The starting design is a nanobody that sits with all three CDR loops against a largely helical surface of its target, a carboxymuconolactone decarboxylase family protein from Actinomycetes.

Target sequence: MLSTGPDAAPSPLPAHVAAQADELDPHFGEYLRLQSRMRSVSGPGTLTVRERAFATMSVDVHYQTLEESFEVHVRRALGAGATEQDVRAVLRFNAQFGTTRAWRAWKALNALLVTA

Starting design: QVQLQESGGGLVQPGGSLRLSCAASGSTDGIIIIGWYRQAPGKQREQVATIIDEGGTNYADSVKGRFTISRDNAKNTVYLQMNSLKPEDTAVYYCNALYYVGLEKVSHSWGQGTQVTVSS

Backbone model:
Amino acid sequence: MLSTGPDAAPSPLPAHVAAQADELDPHFGEYLRLQSRMRSVSGPGTLTVRERAFATMSVDVHYQTLEESFEVHVRRALGAGATEQDVRAVLRFNAQFGTTRAWRAWKALNALLVTA
Amino acid sequence: QVQLQESGGGLVQPGGSLRLSCAASGSTDGIIIIGWYRQAPGKQREQVATIIDEGGTNYADSVKGRFTISRDNAKNTVYLQMNSLKPEDTAVYYCNALYYVGLEKVSHSWGQGTQVTVSS
């Protein structure tokens, strides 16, 4: 996310997304803002960007949310220092919980990678 | 919507340098990943360099150590500094952004491309 300040950390929830959510339901908008803040916490006892991306990729495998959400999580993992081999290892690990679902995620990953 | 405008391409000799710029406008606070791709004639488009909203960068192996991606958040602009250019770097360079359009919905925007030619 490109923030509005020179050194500002990425905004937890983009303003236009927040506005759309509040327009539909301001209470759900509050949940989304809290969710976004909790994903951004750092410090002792929290997950790194890489760890969060791997955790959410695993959820994507099992819910089969392998489109836009999956792309975001894969791209964040790579941007946080994960290699393609690391990302594939996460999918392979998840095959123990549902091989066909992990295989579909593997195919989705191949479609995302430019050189694949 | 996010609109992207590239600039800075041109003709340069091997070993030379160029700096590409990608100015983003519109819903720029929703950008998750922005960066550079390139396509040489007869080849598939390939990732060159990207930067994520949390600051991490990713580079193709072929450009590591020679190219640097950076951003200026105040200007909503991403730069690609290309040093030690080789004939193999000749391509049309495209800026691409992945960004939120709504709840759990994303879209890509592409610039029009800028030609980089490395030739003696």
């Amino acid at each position: 996310m490109l923030s509005t300040g020179p050194d500002a950390a990425p905004s937890p929830l983009p303003a236009h997304v927040a506005a759309q959510a509040d327009e539909l339901d301001p209470h759900f908008g509050e949940y989304l803002r809290l969710q976004s803040r909790m994903r951004s916490v750092s410090g002792p006892g929290t997950l790194t960007v890489r760890e969060r991306a791997f955790a959410t990729m695993s959820v994507d495998v099992h819910y089969q949310t392998l489109e836009e959400s999956f792309e975001v999580h894969v791209r964040r993992a790579l941007g946080a220092g994960a290699t393609e081999q690391d990302v594939r290892a996460v999918l392979r690990f998840n095959a123990q919980f549902g091989t066909t679902r992990a295989w579909r995620a593997w195919k989705a990953l191949n479609a995302l990678l430019v050189t694949a | 919507q996010v609109q992207l405008q590239e600039s800075g391409g041109g003709l340069v000799q091997p070993g030379g340098s160029l700096r590409l710029s990608c100015a983003a406008s519109g819903s720029t606070d929703g950008i998750i990943i922005i960066g550079w791709y390139r396509q040489a004639p007869g080849k598939q488009r390939e990732q060159v360099a990207t930067i994520i909203d949390e600051g991490g960068t990713n580079y193709a192996d072929s450009v590591k150590g020679r190219f640097t991606i950076s951003r200026d958040n105040a200007k909503n602009t991403v730069y690609l500094q290309m040093n030690s250019l080789k004939p193999e770097d000749t391509a049309v360079y495209y800026c691409n952004a992945l960004y939120y359009v709504g709840l759990e919905k994303v879209s890509h925007s592409w610039g029009q491309g800028t030609q980089v030619t490395v030739s003696s």

All structures and binding effects described here are computed, and none has been measured. Numbering runs sequentially along each chain and follows no antibody scheme.

In CDR1, D29 hydrogen-bonds to target A15 and H16, while I32 and I33 rest on target V72 and R75. CDR2 supplies charge, with D53 and E54 forming salt bridges to target R76 and R52. CDR3 spans the target's helices around V17 and E71. Each candidate carries mutations made in the baseline, meaning the best binder so far.

Carrying L98→F, the binder is predicted to attach to the target more firmly. Leucine at this CDR3 position lies against target E71 and V72; phenylalanine keeps both and reaches R75 as well. The broader ring probably covers more of the hydrocarbon stems of these charged side chains. CDR2 also gains contacts, and this candidate becomes the baseline.

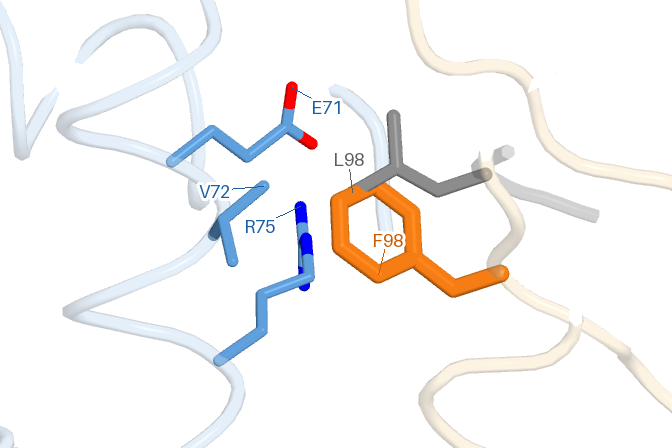
L98→F beside target E71, V72 and R75, with the old side chain gray, the new one orange and target residues blue. Only one of the repeated predictions is pictured each time, with dashes for its possible hydrogen bonds; the text goes by what most predictions agree on, which may be fewer bonds.

The predicted effect of L103→I on binding, judged against the baseline, is neutral. This CDR3 residue keeps its backbone hydrogen bond and packing with target Q20, and isoleucine adds contact with target V17 and A21. Touching more residues need not help, and the baseline keeps leucine.

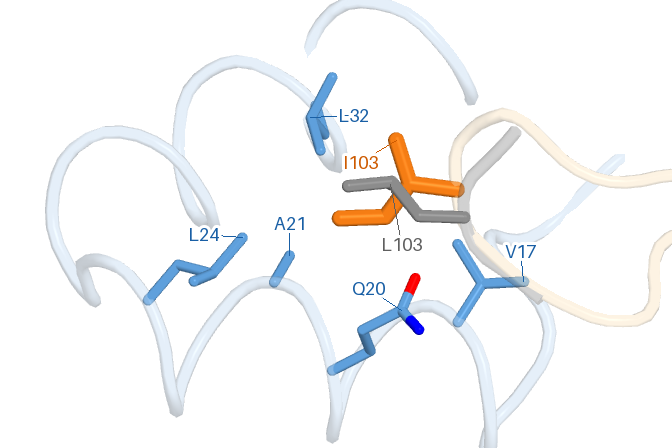
L103→I among target V17, Q20, A21, L24 and L32.

All told, the I52→L + N58→Y + L103→Y candidate is expected to bind more strongly. In CDR2, residue 52 trades target V49 for R76 while staying on G79 and A80, and residue 58 moves from target G81 onto G79 and A80. In CDR3, Y103 keeps the backbone bond to target Q20 but now leans on V17 and L32. The rings plausibly suit these nonpolar patches, though no single mutation can take the credit. All three enter the baseline.

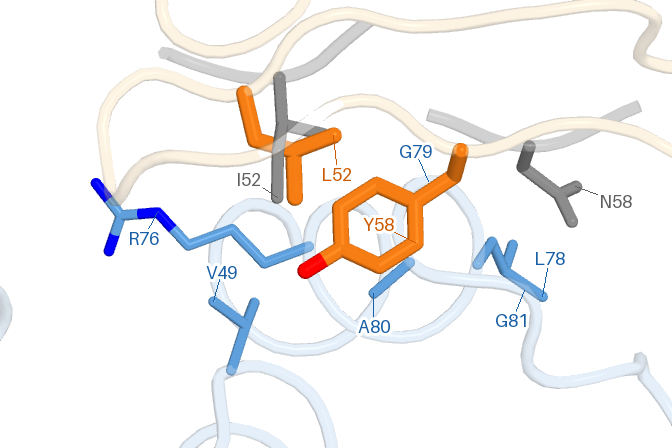
I52→L and N58→Y near target V49, R76, G79, A80 and G81.

For the modelled complex, T50→L + Y100→N + V106→N is an affinity-reducing change. In CDR2, L50 replaces a hydrogen bond to the backbone of target G79 with simple packing. In CDR3, N100 retains the contacts with target H16 and V17, and N106 exchanges packing for hydrogen bonds at target E68. Polar groups must shed water to make such bonds, so these may not repay what is lost.

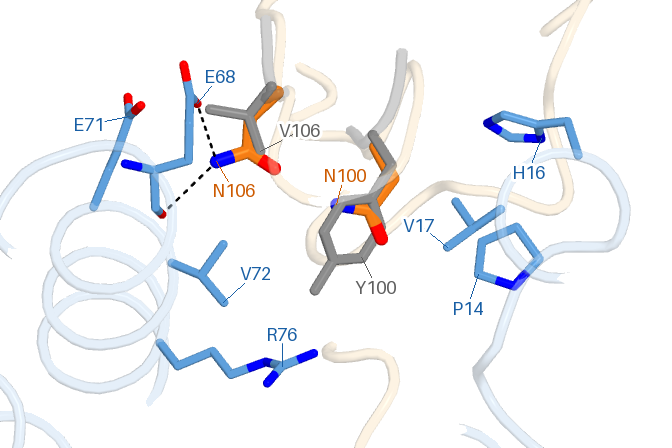
Y100→N and V106→N with target H16, V17, E68 and V72.

The computed verdict on D29→N + I32→N + F98→V is greatly reduced binding. The candidate cannot be placed reliably on the target, so only the old contacts guide us. Binder D29 meets target P14 and A15, while I32 and F98 cover target V72 and its neighbors. Making that cover smaller and more polar is one possible cause.

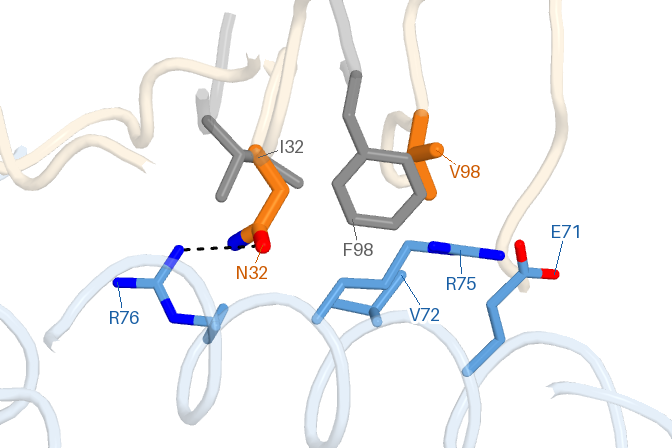
I32→N and F98→V with target E71, V72, R75 and R76.

With K105→H, the binder is expected to attach about as firmly as the baseline. The CDR3 lysine only grazes target E68, whereas histidine hydrogen-bonds to it. A bond at the rim may be worth little where water competes, and the mutation is not kept.

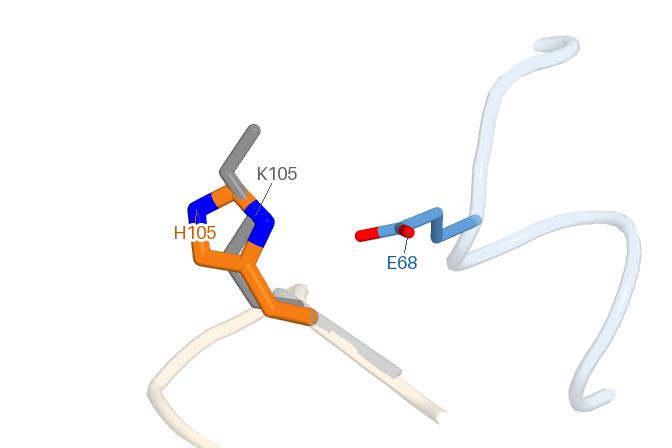
K105→H beside target E68.

The effect of D53→P + Y58→F + F98→L on predicted binding is a large reduction. No dependable arrangement of the complex emerges. Proline removes the charge that pairs with target R76, residue 58 loses its hydroxyl near target G79 and A80, and leucine undoes the earlier gain at 98. Their separate costs cannot be read from this candidate.

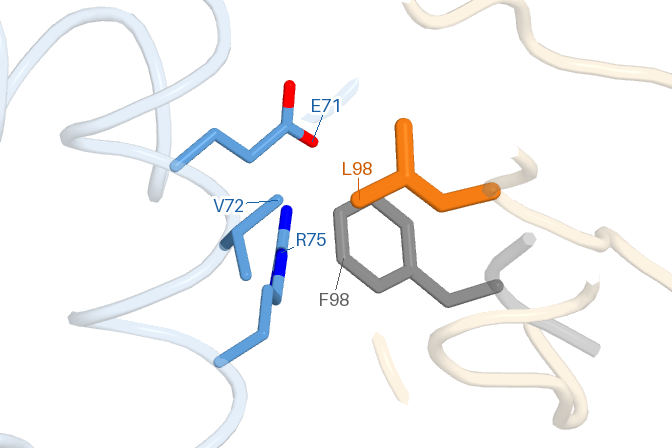
F98→L with target E71, V72 and R75.

Overall, the G102→V candidate is predicted to bind far more strongly. Local contacts do not explain this: the CDR3 glycine merely brushes target H16, V17 and Q20, and valine brushes only Q20. Elsewhere, binder D53 and G56 gain backbone-to-backbone hydrogen bonds with target S11 and A8, and binder D29 bonds to target H16. Valine may restrict the loop in a way that seats the whole binder better. This becomes the baseline.

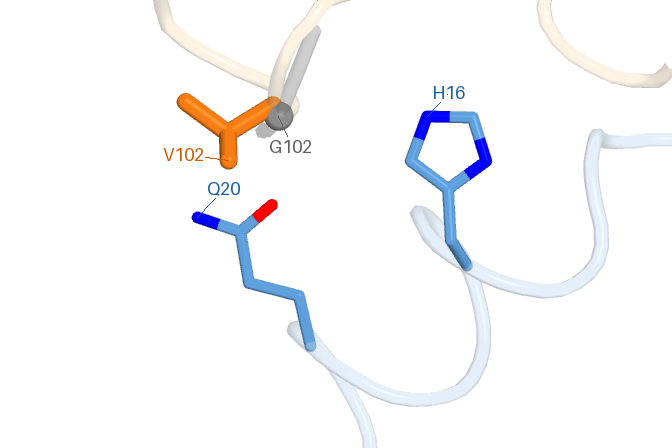
G102→V near target H16 and Q20.

In the computed complex, E54→Y + Y103→I + E104→A is a strongly affinity-reducing change. Binder E54 now forms salt bridges with target R39, R52 and R76; tyrosine packs in that area but cannot balance the charge. I103 does not reach target L32, A104 gives up a hydrogen bond to target Q20, and the backbone bonds to target A8 and S11 disappear. Any of these losses could contribute.

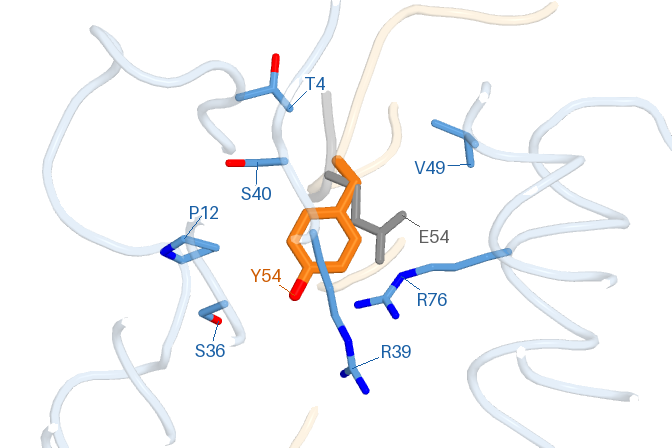
E54→Y among target P12, R39, S40 and R76.

The verdict on I51→F is reduced predicted binding. This CDR2 isoleucine hardly meets target A8, and phenylalanine finds no lasting contact. Some packing is even gained elsewhere, so the contacts leave the loss unexplained.

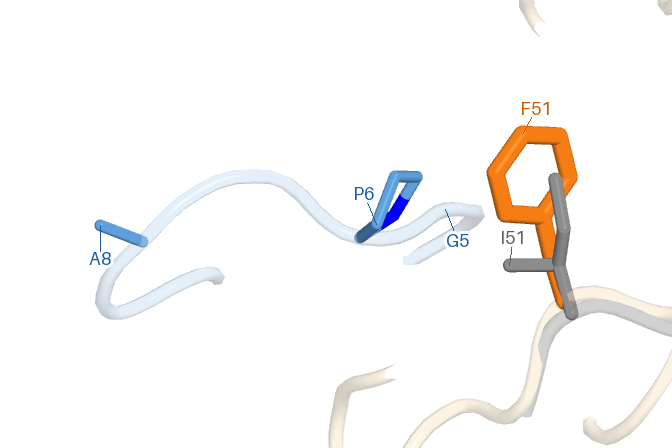
I51→F near target G5, P6 and A8.

Carrying I51→F + L52→P + Y58→A, the binder is expected to attach far less firmly. P52 loses leucine's packing against target R76, G79 and A80, and A58 retains only target A80. The binder shifts, breaking its bonds to target A8, S11 and R52. Since F51 alone costs less, stripping these CDR2 side chains, or constraining the backbone with proline, probably adds to the damage.

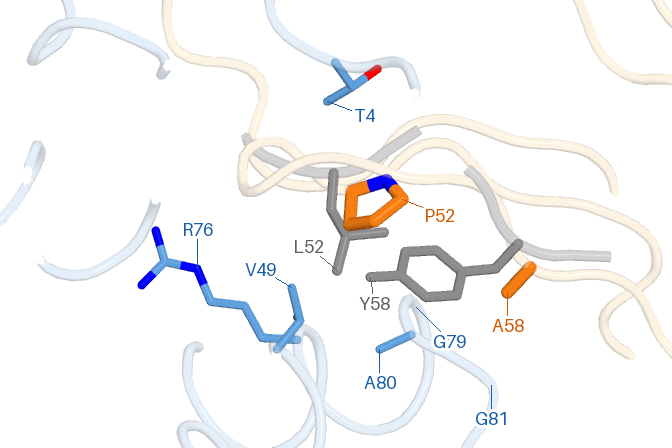
L52→P and Y58→A with target T4, R76, G79 and A80.

Judged against the baseline, the modelled effect of G56→E is a large reduction in binding. The CDR2 glycine pairs its backbone with that of target A8. Glutamate instead lies against target V49, and the bond between binder D53 and target S11 also goes. Close backbone pairing here may leave little room for a side chain.

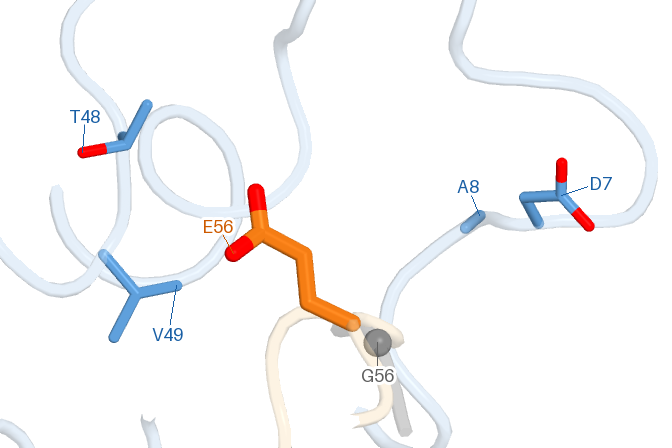
G56→E with target D7, A8, T48 and V49.

Taken together, T57→K + V102→A + H108→N gives a candidate predicted to bind more weakly. In CDR2, lysine replaces threonine's hydrogen bond to target D7 with packing against D7 and A8, so an opposite charge does not guarantee a salt bridge. In CDR3, N108 largely loses histidine's contact with target R75, and A102, still scarcely touching the target, may restrain the loop less than valine.

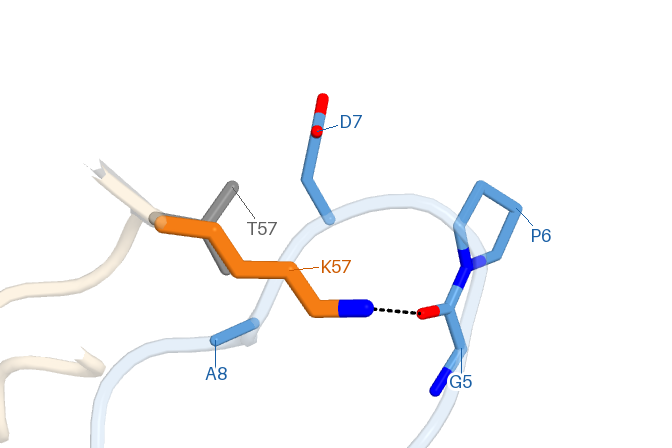
T57→K beside target G5, P6, D7 and A8.

For the bound nanobody, T57→K + F98→L + V102→G is predicted to lower affinity sharply. The binder shifts: K57 leaves target D7 for the backbone of G79, L98 holds only target E71, and the bonds to target A8, S11 and L78 are lost. Two of these mutations reverse earlier gains, which may account for much of the drop.

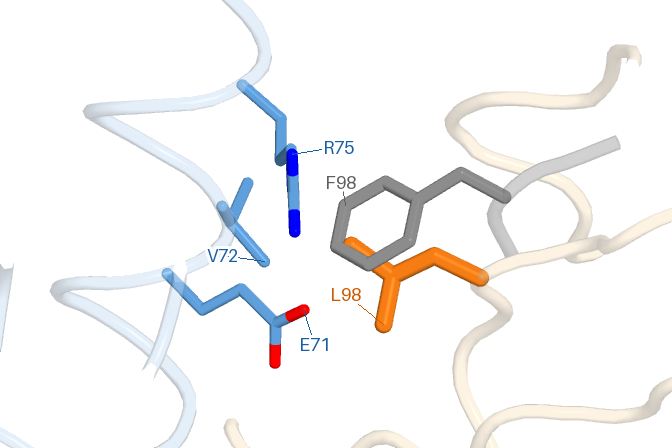
F98→L beside target E71, V72 and R75.

The computed verdict on G30→S is much weaker binding. The CDR1 glycine lightly touches target P14 and H16. Serine gains a hydrogen bond to H16, but binder D29 loses its bonds to target A15 and H16, and binder G56 lets go of target A8. The new bond seems to displace a better arrangement.

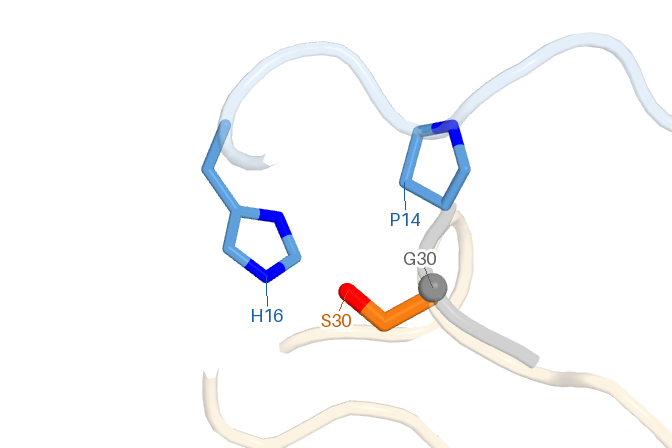
G30→S near target P14 and H16.

With D53→P alone, the binder is predicted to hold the target far less firmly. This CDR2 aspartate uses its side chain for target R76 and its backbone for target S11. Proline, with neither a charge nor an amide hydrogen, keeps no stable contact. The binder shifts and its E54 loses target R39, suggesting that D53 also positions its neighbors.

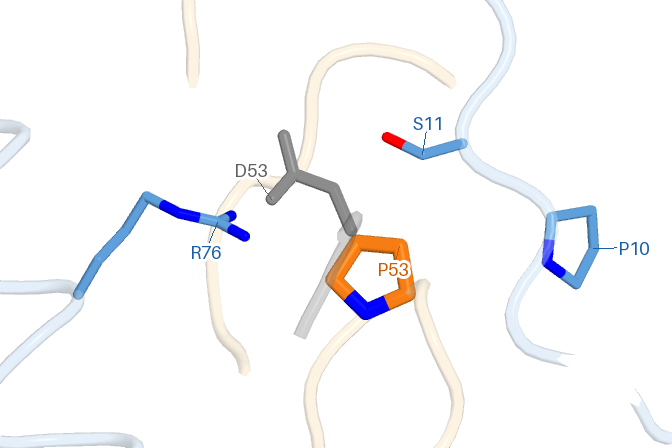
D53→P with target P10, S11 and R76.

The expected effect of E104→R is a large reduction in binding. The CDR3 glutamate hydrogen-bonds to target Q20, whereas arginine only skims target E68 and S69, forming no salt bridge. The bond from binder G56 to target A8 is also lost, so the disturbance appears to spread beyond CDR3.

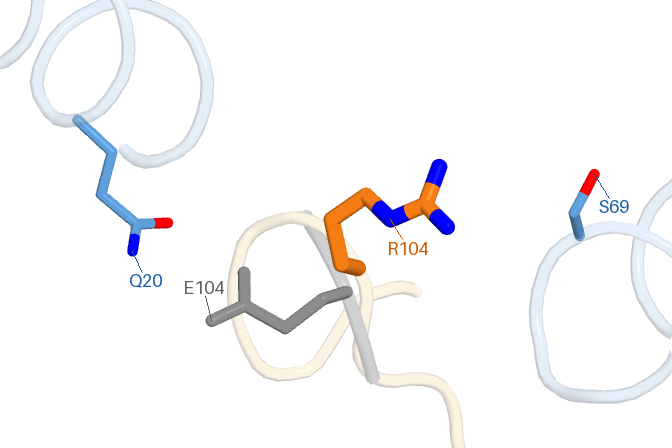
E104→R with target Q20 and S69.

All told, the E54→V candidate is modelled as binding more weakly. Valine preserves this CDR2 position's packing against target R39 and R76 and adds V49, but the salt bridges to R39, R52 and R76 vanish. As with tyrosine here, packing appears to be a poor substitute for negative charge.

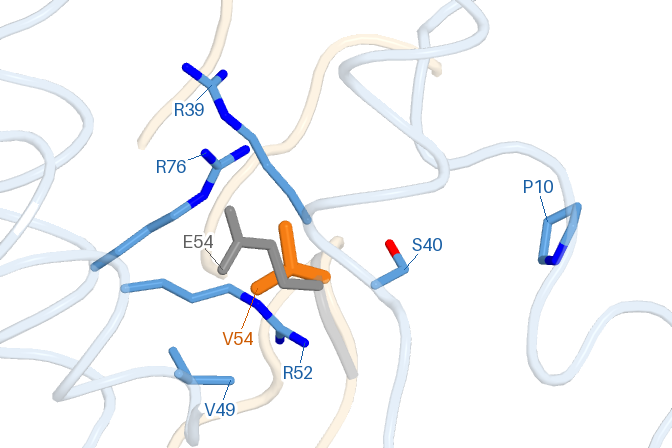
E54→V among target R39, V49, R52 and R76.

The best design overall carries I52→L + N58→Y + L98→F + G102→V + L103→Y. It is predicted to bind far better than the starting design, with moderate confidence in its modelled interface.

Final design: QVQLQESGGGLVQPGGSLRLSCAASGSTDGIIIIGWYRQAPGKQREQVATILDEGGTYYADSVKGRFTISRDNAKNTVYLQMNSLKPEDTAVYYCNAFYYVVYEKVSHSWGQGTQVTVSS

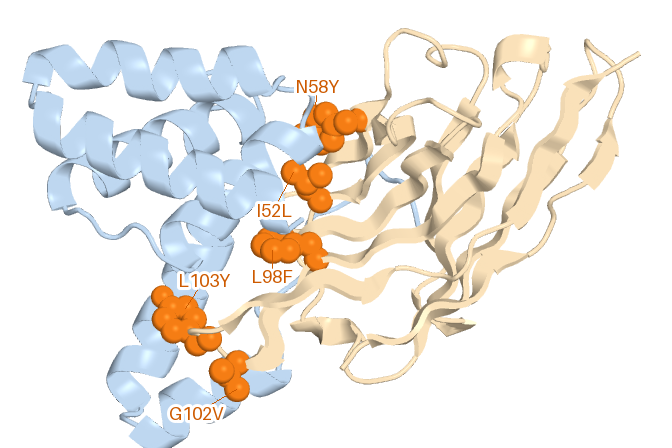
The whole final complex, with the target pale blue, the binder pale orange and side chains that differ from the start as orange spheres.

For this target, the predictions favor a CDR2 that combines negative charge with a close backbone fit. Acidic D53 and E54 answer the target's cluster of R39, R52 and R76, while D53, G56 and T57 hydrogen-bond to its loop at S11, A8 and D7. L52 and Y58 cover target G79 and A80, although their benefit is seen only together with Y103.

In CDR3, the predictions favor an aromatic ring at 98 over target E71, V72 and R75, valine in place of glycine at 102, and glutamate at 104 to bond with target Q20. They argue against proline at 53, loss of the acid at 54, charge reversal at 104, phenylalanine at 51, and the side chains tried at binder glycines 30 and 56. Many of the largest predicted losses break the backbone pairing with target A8 or S11, so a new local contact is best judged by whether the rest of the interface survives it.